The target is an acyl carrier protein from Bacillaceae: MLTKENLLESCLNAIGDLKDIEPSRINMEDKIFADLGFDSLSFLELIVTLEFEFDKEFDYLAHETDDFSVGVLIQKISEGQDK

The starting antibody Fv, numbered sequentially along each chain: VH: EVQLQESGPSLVKPSQTLSLTCSVTGDSRSFSLDSWIRKFPGNKLEYMGYIDQRGNTDYHPSLKSRISITRDTSKNQYYLQLNSVTTEDTATYYCARHLFDYWGQGTSVTVSS VL: DIVLTQSPATLSVTPGDSVSLSCRASQSVGRTLHWYQQKSHESPRLLIKYASTSVSGIPSRFSGSGSGTDFTLSINSVETEDFGMYFCQQSHSSPVTFGGGTKLEIK

Predicted complex (target, then binder):
Amino acid sequence: MLTKENLLESCLNAIGDLKDIEPSRINMEDKIFADLGFDSLSFLELIVTLEFEFDKEFDYLAHETDDFSVGVLIQKISEGQDK
Amino acid sequence: EVQLQESGPSLVKPSQTLSLTCSVTGDSRSFSLDSWIRKFPGNKLEYMGYIDQRGNTDYHPSLKSRISITRDTSKNQYYLQLNSVTTEDTATYYCARHLFDYWGQGTSVTVSS
Amino acid sequence: DIVLTQSPATLSVTPGDSVSLSCRASQSVGRTLHWYQQKSHESPRLLIKYASTSVSGIPSRFSGSGSGTDFTLSINSVETEDFGMYFCQQSHSSPVTFGGGTKLEIK
Repeated sequence: MLTKENLLESCLNAIGDLKDIEPSRINMEDKIFADLGFDSLSFLELIVTLEFEFDKEFDYLAHETDDFSVGVLIQKISEGQDK
Repeated sequence: EVQLQESGPSLVKPSQTLSLTCSVTGDSRSFSLDSWIRKFPGNKLEYMGYIDQRGNTDYHPSLKSRISITRDTSKNQYYLQLNSVTTEDTATYYCARHLFDYWGQGTSVTVSS
Repeated sequence: DIVLTQSPATLSVTPGDSVSLSCRASQSVGRTLHWYQQKSHESPRLLIKYASTSVSGIPSRFSGSGSGTDFTLSINSVETEDFGMYFCQQSHSSPVTFGGGTKLEIK
């Protein structure tokens, strides 16, 4: 079930697994690409991991042009789901 | 409907630079993860590289010294430049948007004296 | 480079048969494996993304399964328009690589 609490937890865990970072060390202000070291392939893998976990589509994120923080990522996923 | 179309020369001499253009129509977004792929005689596919939505590139290691992928978002076009070609670069070249969503019809390029 | 090995190289079937095509990766690619169809003189067409996710506009007779190193594309009740080449592709690790393909042909 997708809730903001479950989404935050799953996002931090998925980022942590993909980048080998303890979830508790990930800050909401960290930039996905600049600070956490994602590239386009690893970002797509993150998105698909979350899609599989929540049985939802988040493909609108694949076309974002700007870097954004973990907090903004969570906000974008949460807002897209209300639709 | 998103459509991609490759354009450029069909014949290039060895040691010259191959330059191709991919024109994108029907997509309201200016860019995404935009790639070039080629198919050699014998049906072998090679992913040459991409330019992502932030302008970062990733190239196949065997091509890294001579490949360049760039784009012009105002024209909704992106480009392949492959320097110092040899006959082994003879292939059908495809452009694609996103790793797997949309493909052009391909353009045949022969490298020959 | 991650090598994708597809088998069989050629698969001869009669329309109506159900078939499975194999793709094996030299190291784990998680679920980040995609399947394409390419008919003569056409561009590749995406059939299945991320191992098992449906693609809009693709007939439901196409399905995918697997994770890690072993992946399968299944075609339930092959139709005459399905004959052609099939490729797998991984995007887990750079460089992005393709398999060598399986030719599906009429028996």

All structures and effects here are computed, so a prediction, not a laboratory measurement, decides each result.

What happens when the starting design takes heavy S30A + heavy F31L + light H92R?

Result: Predicted binding is stronger, and this candidate becomes the parent, the design on which further substitutions are made. The binder settles into a shifted pose. Heavy A30 rests against target D59, where serine has no stable contact, and heavy L31 meets target D59 and A62, whereas phenylalanine meets T65. Light R92 trades histidine's hydrogen bond to target E45 for a salt bridge with target D20, and the unchanged heavy R29 gains one with target E51. Pairing arginines with this acidic surface plausibly helps, but no single substitution can take the credit.

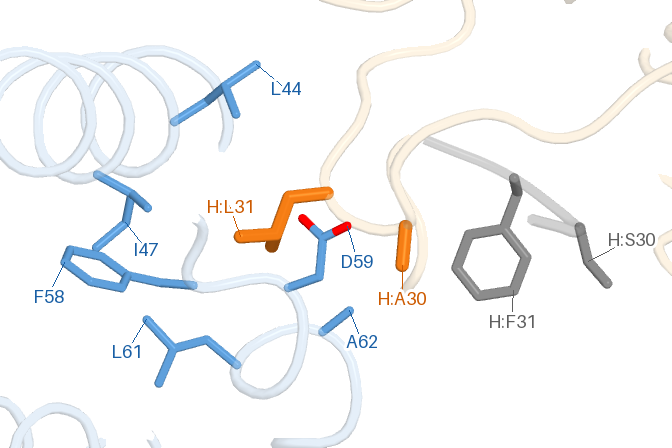
Heavy S30A + heavy F31L near target D59, L61 and A62, with the old binder laid onto the new pose, old side chains gray, new ones orange and target residues blue. Dashes in these pictures mark polar contacts in a single prediction; only those that persist from model to model count as bonds in the text.

What does light T32R do on its own?

Result: The predicted effect is positive, and the substitution is carried forward. Threonine at this CDR-L1 position only grazes target L18 and E45. Arginine lies against both, forms salt bridges with target D17 and E45, and hydrogen-bonds to target T49. The likely advantage is reach: a longer side chain with a polar end can engage both the nonpolar and the polar groups here.

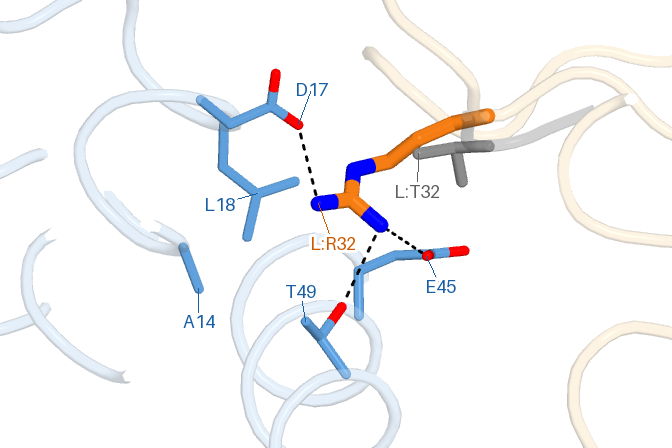
Light T32R beside target D17, L18, E45 and T49.

How does heavy L31I + light R32T + light R92H compare with the parent?

Result: Predicted binding weakens, so the parent stays. Heavy I31 touches the same target residues as leucine. The two light-chain reversions, however, give up the salt bridges to target D17, E45 and D20 and leave only glancing contacts. Light R32T undoes a substitution that helps on its own, so it probably accounts for some of the loss.

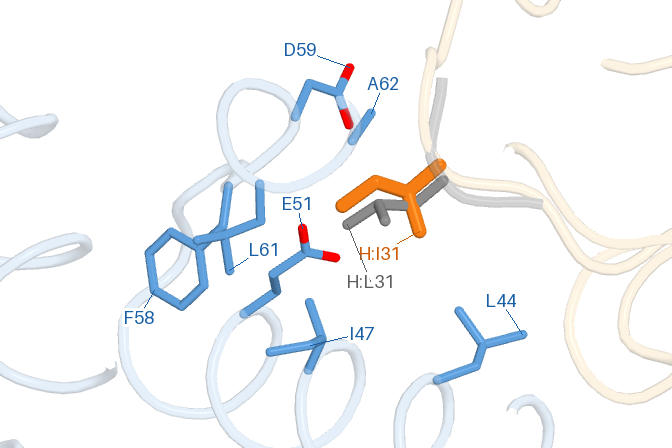
Heavy L31I near target D59, L61 and A62.

What is the effect of light T53Q, in CDR-L2?

Result: Predicted binding is about the same, and the parent is kept. Glutamine extends to target F52, while threonine has no lasting partner. Elsewhere, heavy Q53 loses contact with target A62. A new contact need not bring a net gain.

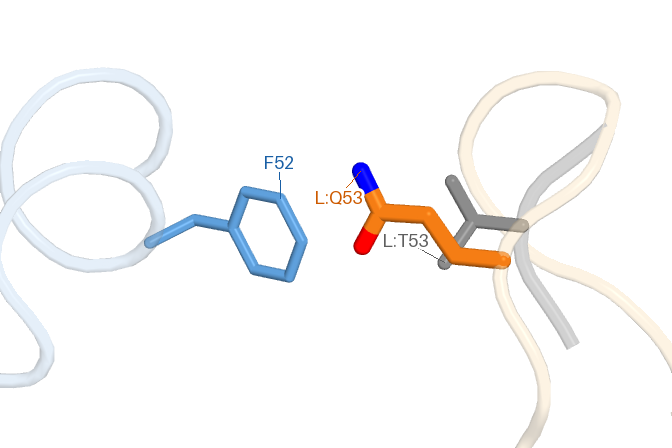
Light T53Q beside target F52.

What about the combination heavy N56F + heavy D58G + light T53Q?

Result: This candidate is predicted to bind more strongly and becomes the parent. Light Q53 again meets target F52. In CDR-H2, heavy position 56 only skims target S40 with either side chain, and heavy position 58 has no stable contact before or after. Nearby, heavy R54 gains contact with target F33 and loses a hydrogen bond to the backbone of target E64. These contacts do not clearly explain the gain.

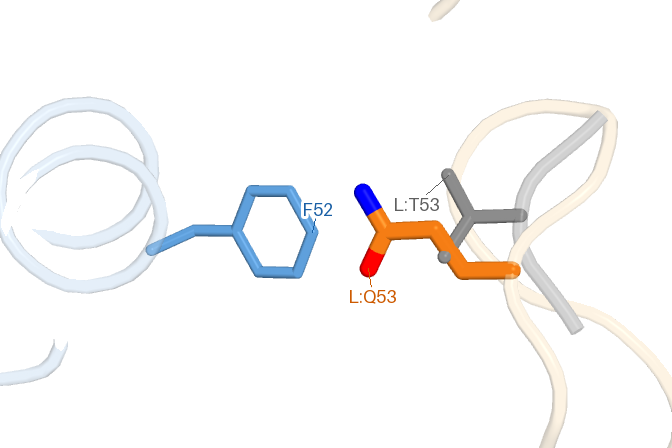
Light T53Q with target F52.

How does heavy S32Q + light G30S fare?

Result: Predicted binding strengthens, and both substitutions join the parent. Light S30 supplies a hydroxyl group that glycine lacks and hydrogen-bonds to target D17. Heavy Q32 just brushes target L44, where serine has no regular contact. Heavy R29 also gains a salt bridge with target E57, while light R32 loses its packing against target E45 but keeps that salt bridge. The added polar contacts may be responsible, though neither substitution is tested alone.

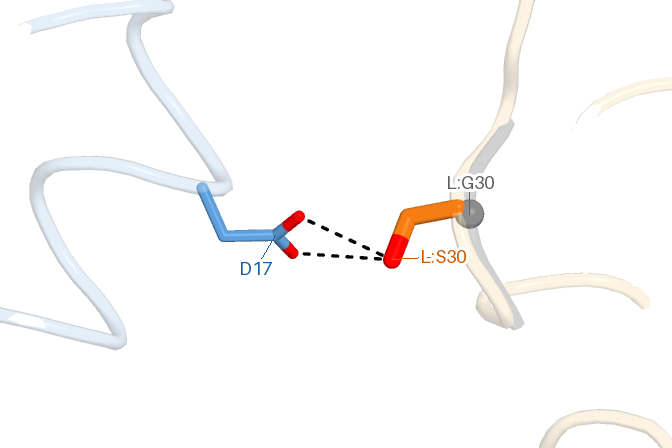
Light G30S beside target D17.

What follows from light R32Y?

Result: There is no clear change in predicted binding, and the parent keeps arginine. Tyrosine cannot form the salt bridges to target D17 and E45, but it lies against target L18 and E45 and preserves the hydrogen bond to target T49. Light R31 picks up a salt bridge with target D17, while light R92 loses its own with target D20. This suggests that light position 32 can do without a charge if its side chain is large and able to hydrogen-bond.

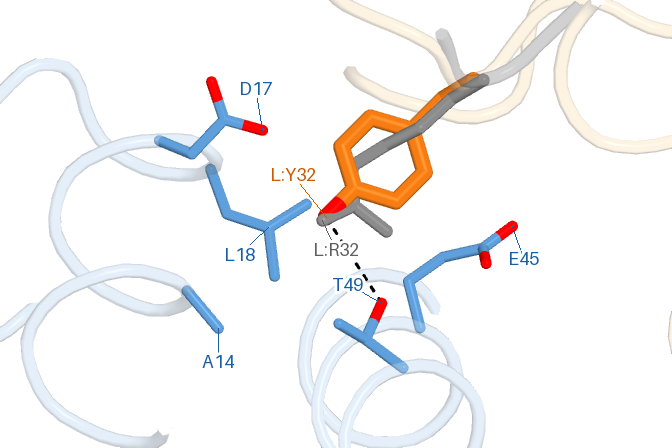
Light R32Y among target D17, L18, E45 and T49.

How does the parent respond to heavy L31I + light R32I + light S94T?

Result: The predicted effect is strongly negative, and the candidate is dropped. Light I32, short and nonpolar, loses both of arginine's salt bridges and the hydrogen bond to target T49, and hardly reaches target L18. Heavy I31 keeps target A62 but exchanges L61 for D59, and light T94 retains serine's hydrogen bond to target D39. Light R32I looks the likeliest cause, although the other two may contribute.

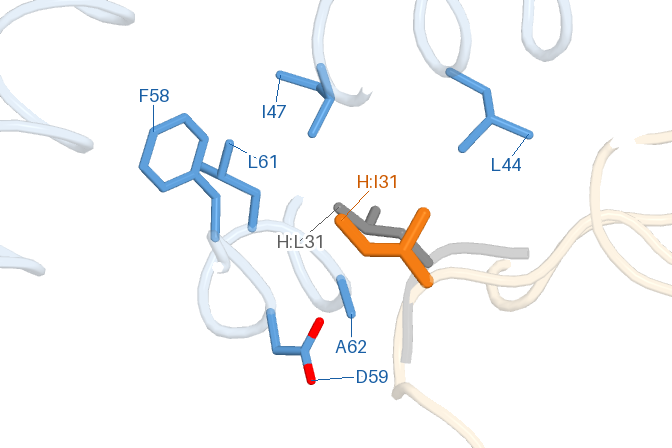
Heavy L31I with target D59, L61 and A62.

What does heavy R29Y + light R32I + light S93M do?

Result: Predicted binding is weaker, and the parent stands. In CDR-H1, heavy R29 forms salt bridges with target E51, E57 and D59. Tyrosine hydrogen-bonds to E51 and touches D59, but brings no charge to this acidic cluster. Light I32 keeps only the contact with target L18, and light M93 loses serine's faint touch on target L41. Removing two arginines from acidic patches probably outweighs the new contacts of heavy L31 with target L44 and I47.

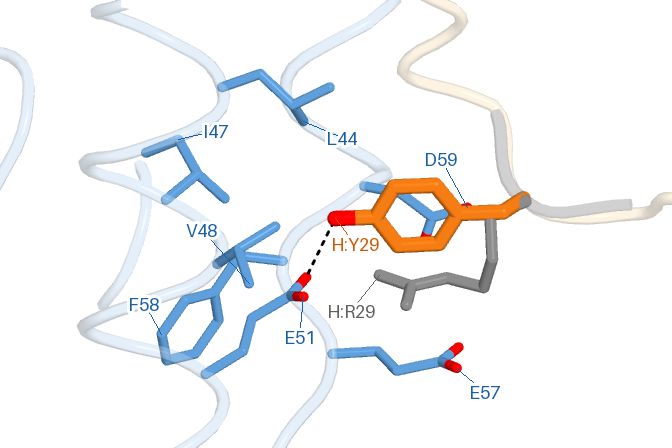
Heavy R29Y near target E51, E57 and D59.

What comes of heavy Q32N?

Result: The predicted effect is neutral, so glutamine remains. Asparagine carries the same amide on a side chain one carbon shorter, and both only graze target L44. With so little contact, the difference in length seems unimportant.

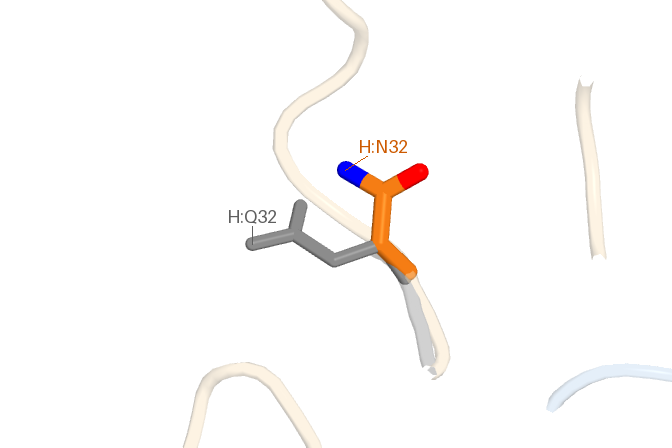
Heavy Q32N, with no target residue close enough to be drawn.

How does light R92K + light S94T, in CDR-L3, compare?

Result: Predicted binding holds roughly level, and the parent is retained. Lysine lacks arginine's hydrogen bonds to the backbone of target D17 and L18, yet still rests on L18 and forms the salt bridge with target D20. Threonine, like serine, hydrogen-bonds to target D39. The features that seem to count survive: a long, positive side chain at light 92 and a hydroxyl at light 94.

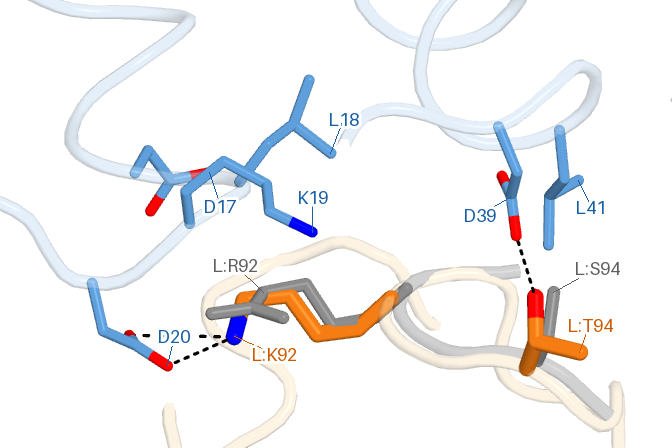
Light R92K + light S94T near target D17, L18, D20 and D39.

What happens with heavy L33G + heavy Y50L?

Result: The predicted effect is negative, and neither substitution is kept. Heavy L33, in CDR-H1, covers target S40, L41 and L44, whereas glycine has no side chain and scarcely meets L44. Heavy L50, in CDR-H2, keeps tyrosine's contact with target S40 and adds L41. Lost nonpolar packing at heavy 33 is the more plausible cause, but the pair does not separate the two.

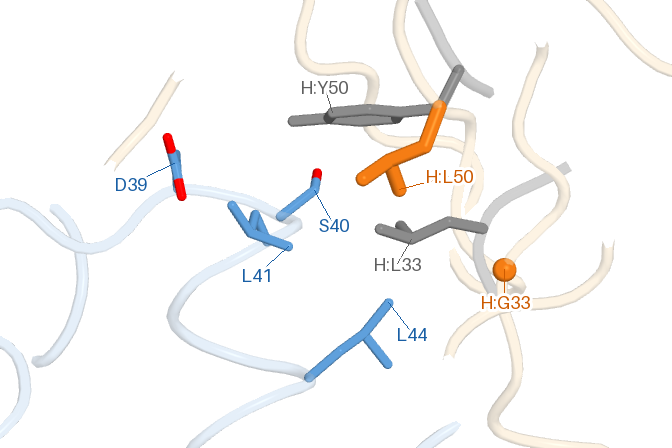
Heavy L33G + heavy Y50L beside target S40, L41 and L44.

What is the outcome of heavy L31P + light S91Q?

Result: Predicted binding is much weaker, leaving the parent in place. Light Q91 touches and hydrogen-bonds to target E45, as serine does. Heavy P31 loses leucine's contacts with target L61 and A62, and nearby heavy R29 loses its salt bridges to target E51 and E57. Proline restricts the backbone and may reshape CDR-H1, though a cost from the larger residue at light 91 cannot be excluded.

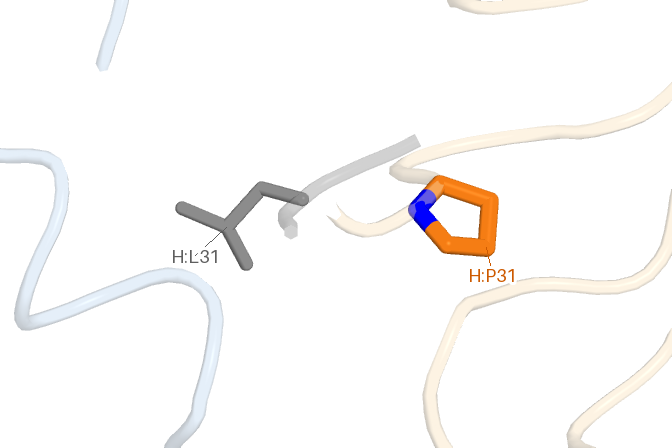
Heavy L31P, with the old binder laid onto the new pose and no target residue near enough to be drawn.

How does heavy L99M + light S30Y + light R92W fare?

Result: A large drop in predicted binding rules this candidate out. Heavy M99 adds target L41 and E45 to leucine's contact with L44. Light Y30 hydrogen-bonds to target D20 instead of D17. Light W92 spreads over target D17 through D20 but forfeits arginine's salt bridge and backbone hydrogen bonds, and light R32 loses its salt bridge to target D17. Extra bulk appears to be a poor exchange for charge pairing on this acidic stretch.

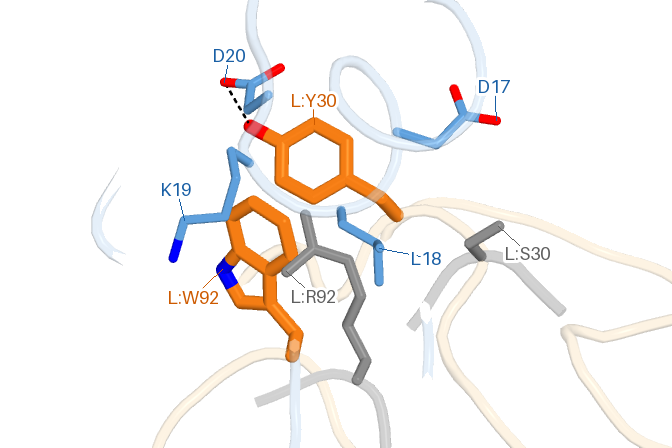
Light S30Y + light R92W near target D17, L18, K19 and D20.

What does light Y50L do alone?

Result: Predicted binding is far weaker, so tyrosine stays. In CDR-L2, light Y50 hydrogen-bonds to target E45 and lies against target E45 and V48. Leucine retains only the packing against E45, and light S30 and R32 both lose their bonds to target D17. The loss traces to this one substitution, suggesting that the ring and hydroxyl both engage the target and help keep CDR-L1 in position.

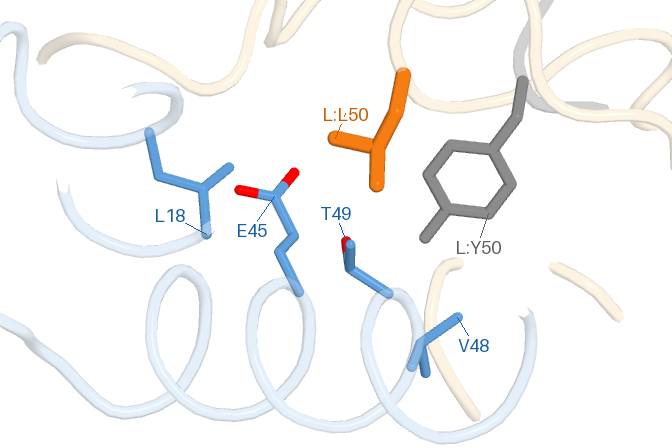
Light Y50L beside target L18, E45, V48 and T49.

What about heavy Y50T + light Y50N + light R92T?

Result: The predicted effect is large and negative, and the parent is unchanged. Heavy T50 gives up target S40, light N50 gives up target E45 and V48, and light T92 loses the backbone hydrogen bonds and the salt bridge to target D20. Each smaller side chain makes only a marginal contact. The pose shifts, and heavy L31 leaves target L61 and A62. Replacing light Y50 probably contributes, given the result with leucine.

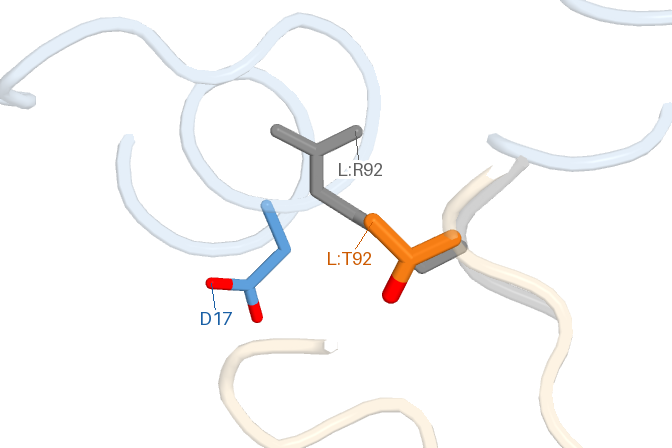
Light R92T near target D17, with the old binder laid onto the new pose.

What is the effect of heavy L99A, in CDR-H3?

Result: Predicted binding is essentially unchanged, and the parent keeps leucine. Alanine loses the contact with target L44, while heavy R54 gains one with target T65. The leucine contact appears dispensable, perhaps because heavy L33 also covers target L44.

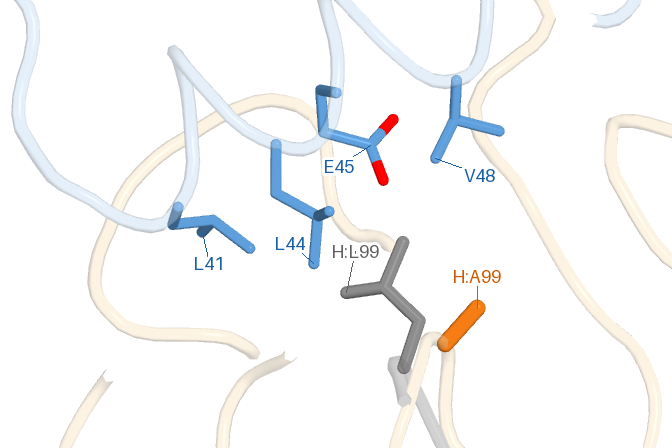
Heavy L99A near target L41, L44, E45 and V48.

The best design carries heavy S30A + F31L + S32Q + N56F + D58G and light G30S + T32R + T53Q + H92R. Its predicted binding is far stronger than that of the starting design, and its interface is modelled with confidence.

Its sequence: VH: EVQLQESGPSLVKPSQTLSLTCSVTGDSRALQLDSWIRKFPGNKLEYMGYIDQRGFTGYHPSLKSRISITRDTSKNQYYLQLNSVTTEDTATYYCARHLFDYWGQGTSVTVSS VL: DIVLTQSPATLSVTPGDSVSLSCRASQSVSRRLHWYQQKSHESPRLLIKYASQSVSGIPSRFSGSGSGTDFTLSINSVETEDFGMYFCQQSRSSPVTFGGGTKLEIK

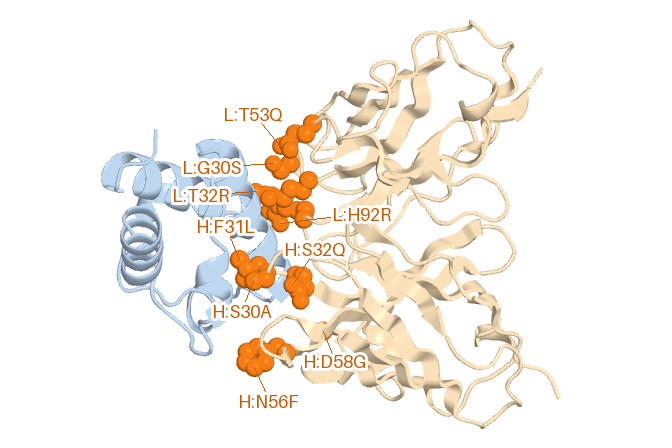
The whole final complex, with the target pale blue, the binder pale orange and side chains that differ from the start as orange spheres.

Against this target, the predictions favor positive and hydrogen-bonding side chains facing the acidic patches, with nonpolar packing between them. The clearest evidence supports tyrosine at light 50, against target E45 and V48, and a large residue at light 32, arginine or tyrosine, that reaches target L18 and hydrogen-bonds to target T49.

Combined substitutions point, less firmly, to arginine or lysine at light 92 for target D20, arginine at heavy 29 for target E51, E57 and D59, and leucines at heavy 31 and 33 for the target patches around L61 and L44. Small hydroxyl-bearing residues at light 30, 91 and 94 supply hydrogen bonds to target D17, E45 and D39, respectively. Heavy 32 tolerates a shorter amide, and heavy 99 tolerates alanine.

The predictions disfavor leucine at light 50 and short side chains at light 32. They also go against candidates that remove the charge at light 92 or heavy 29, or that put proline at heavy 31 or glycine at heavy 33, even when new contacts appear elsewhere.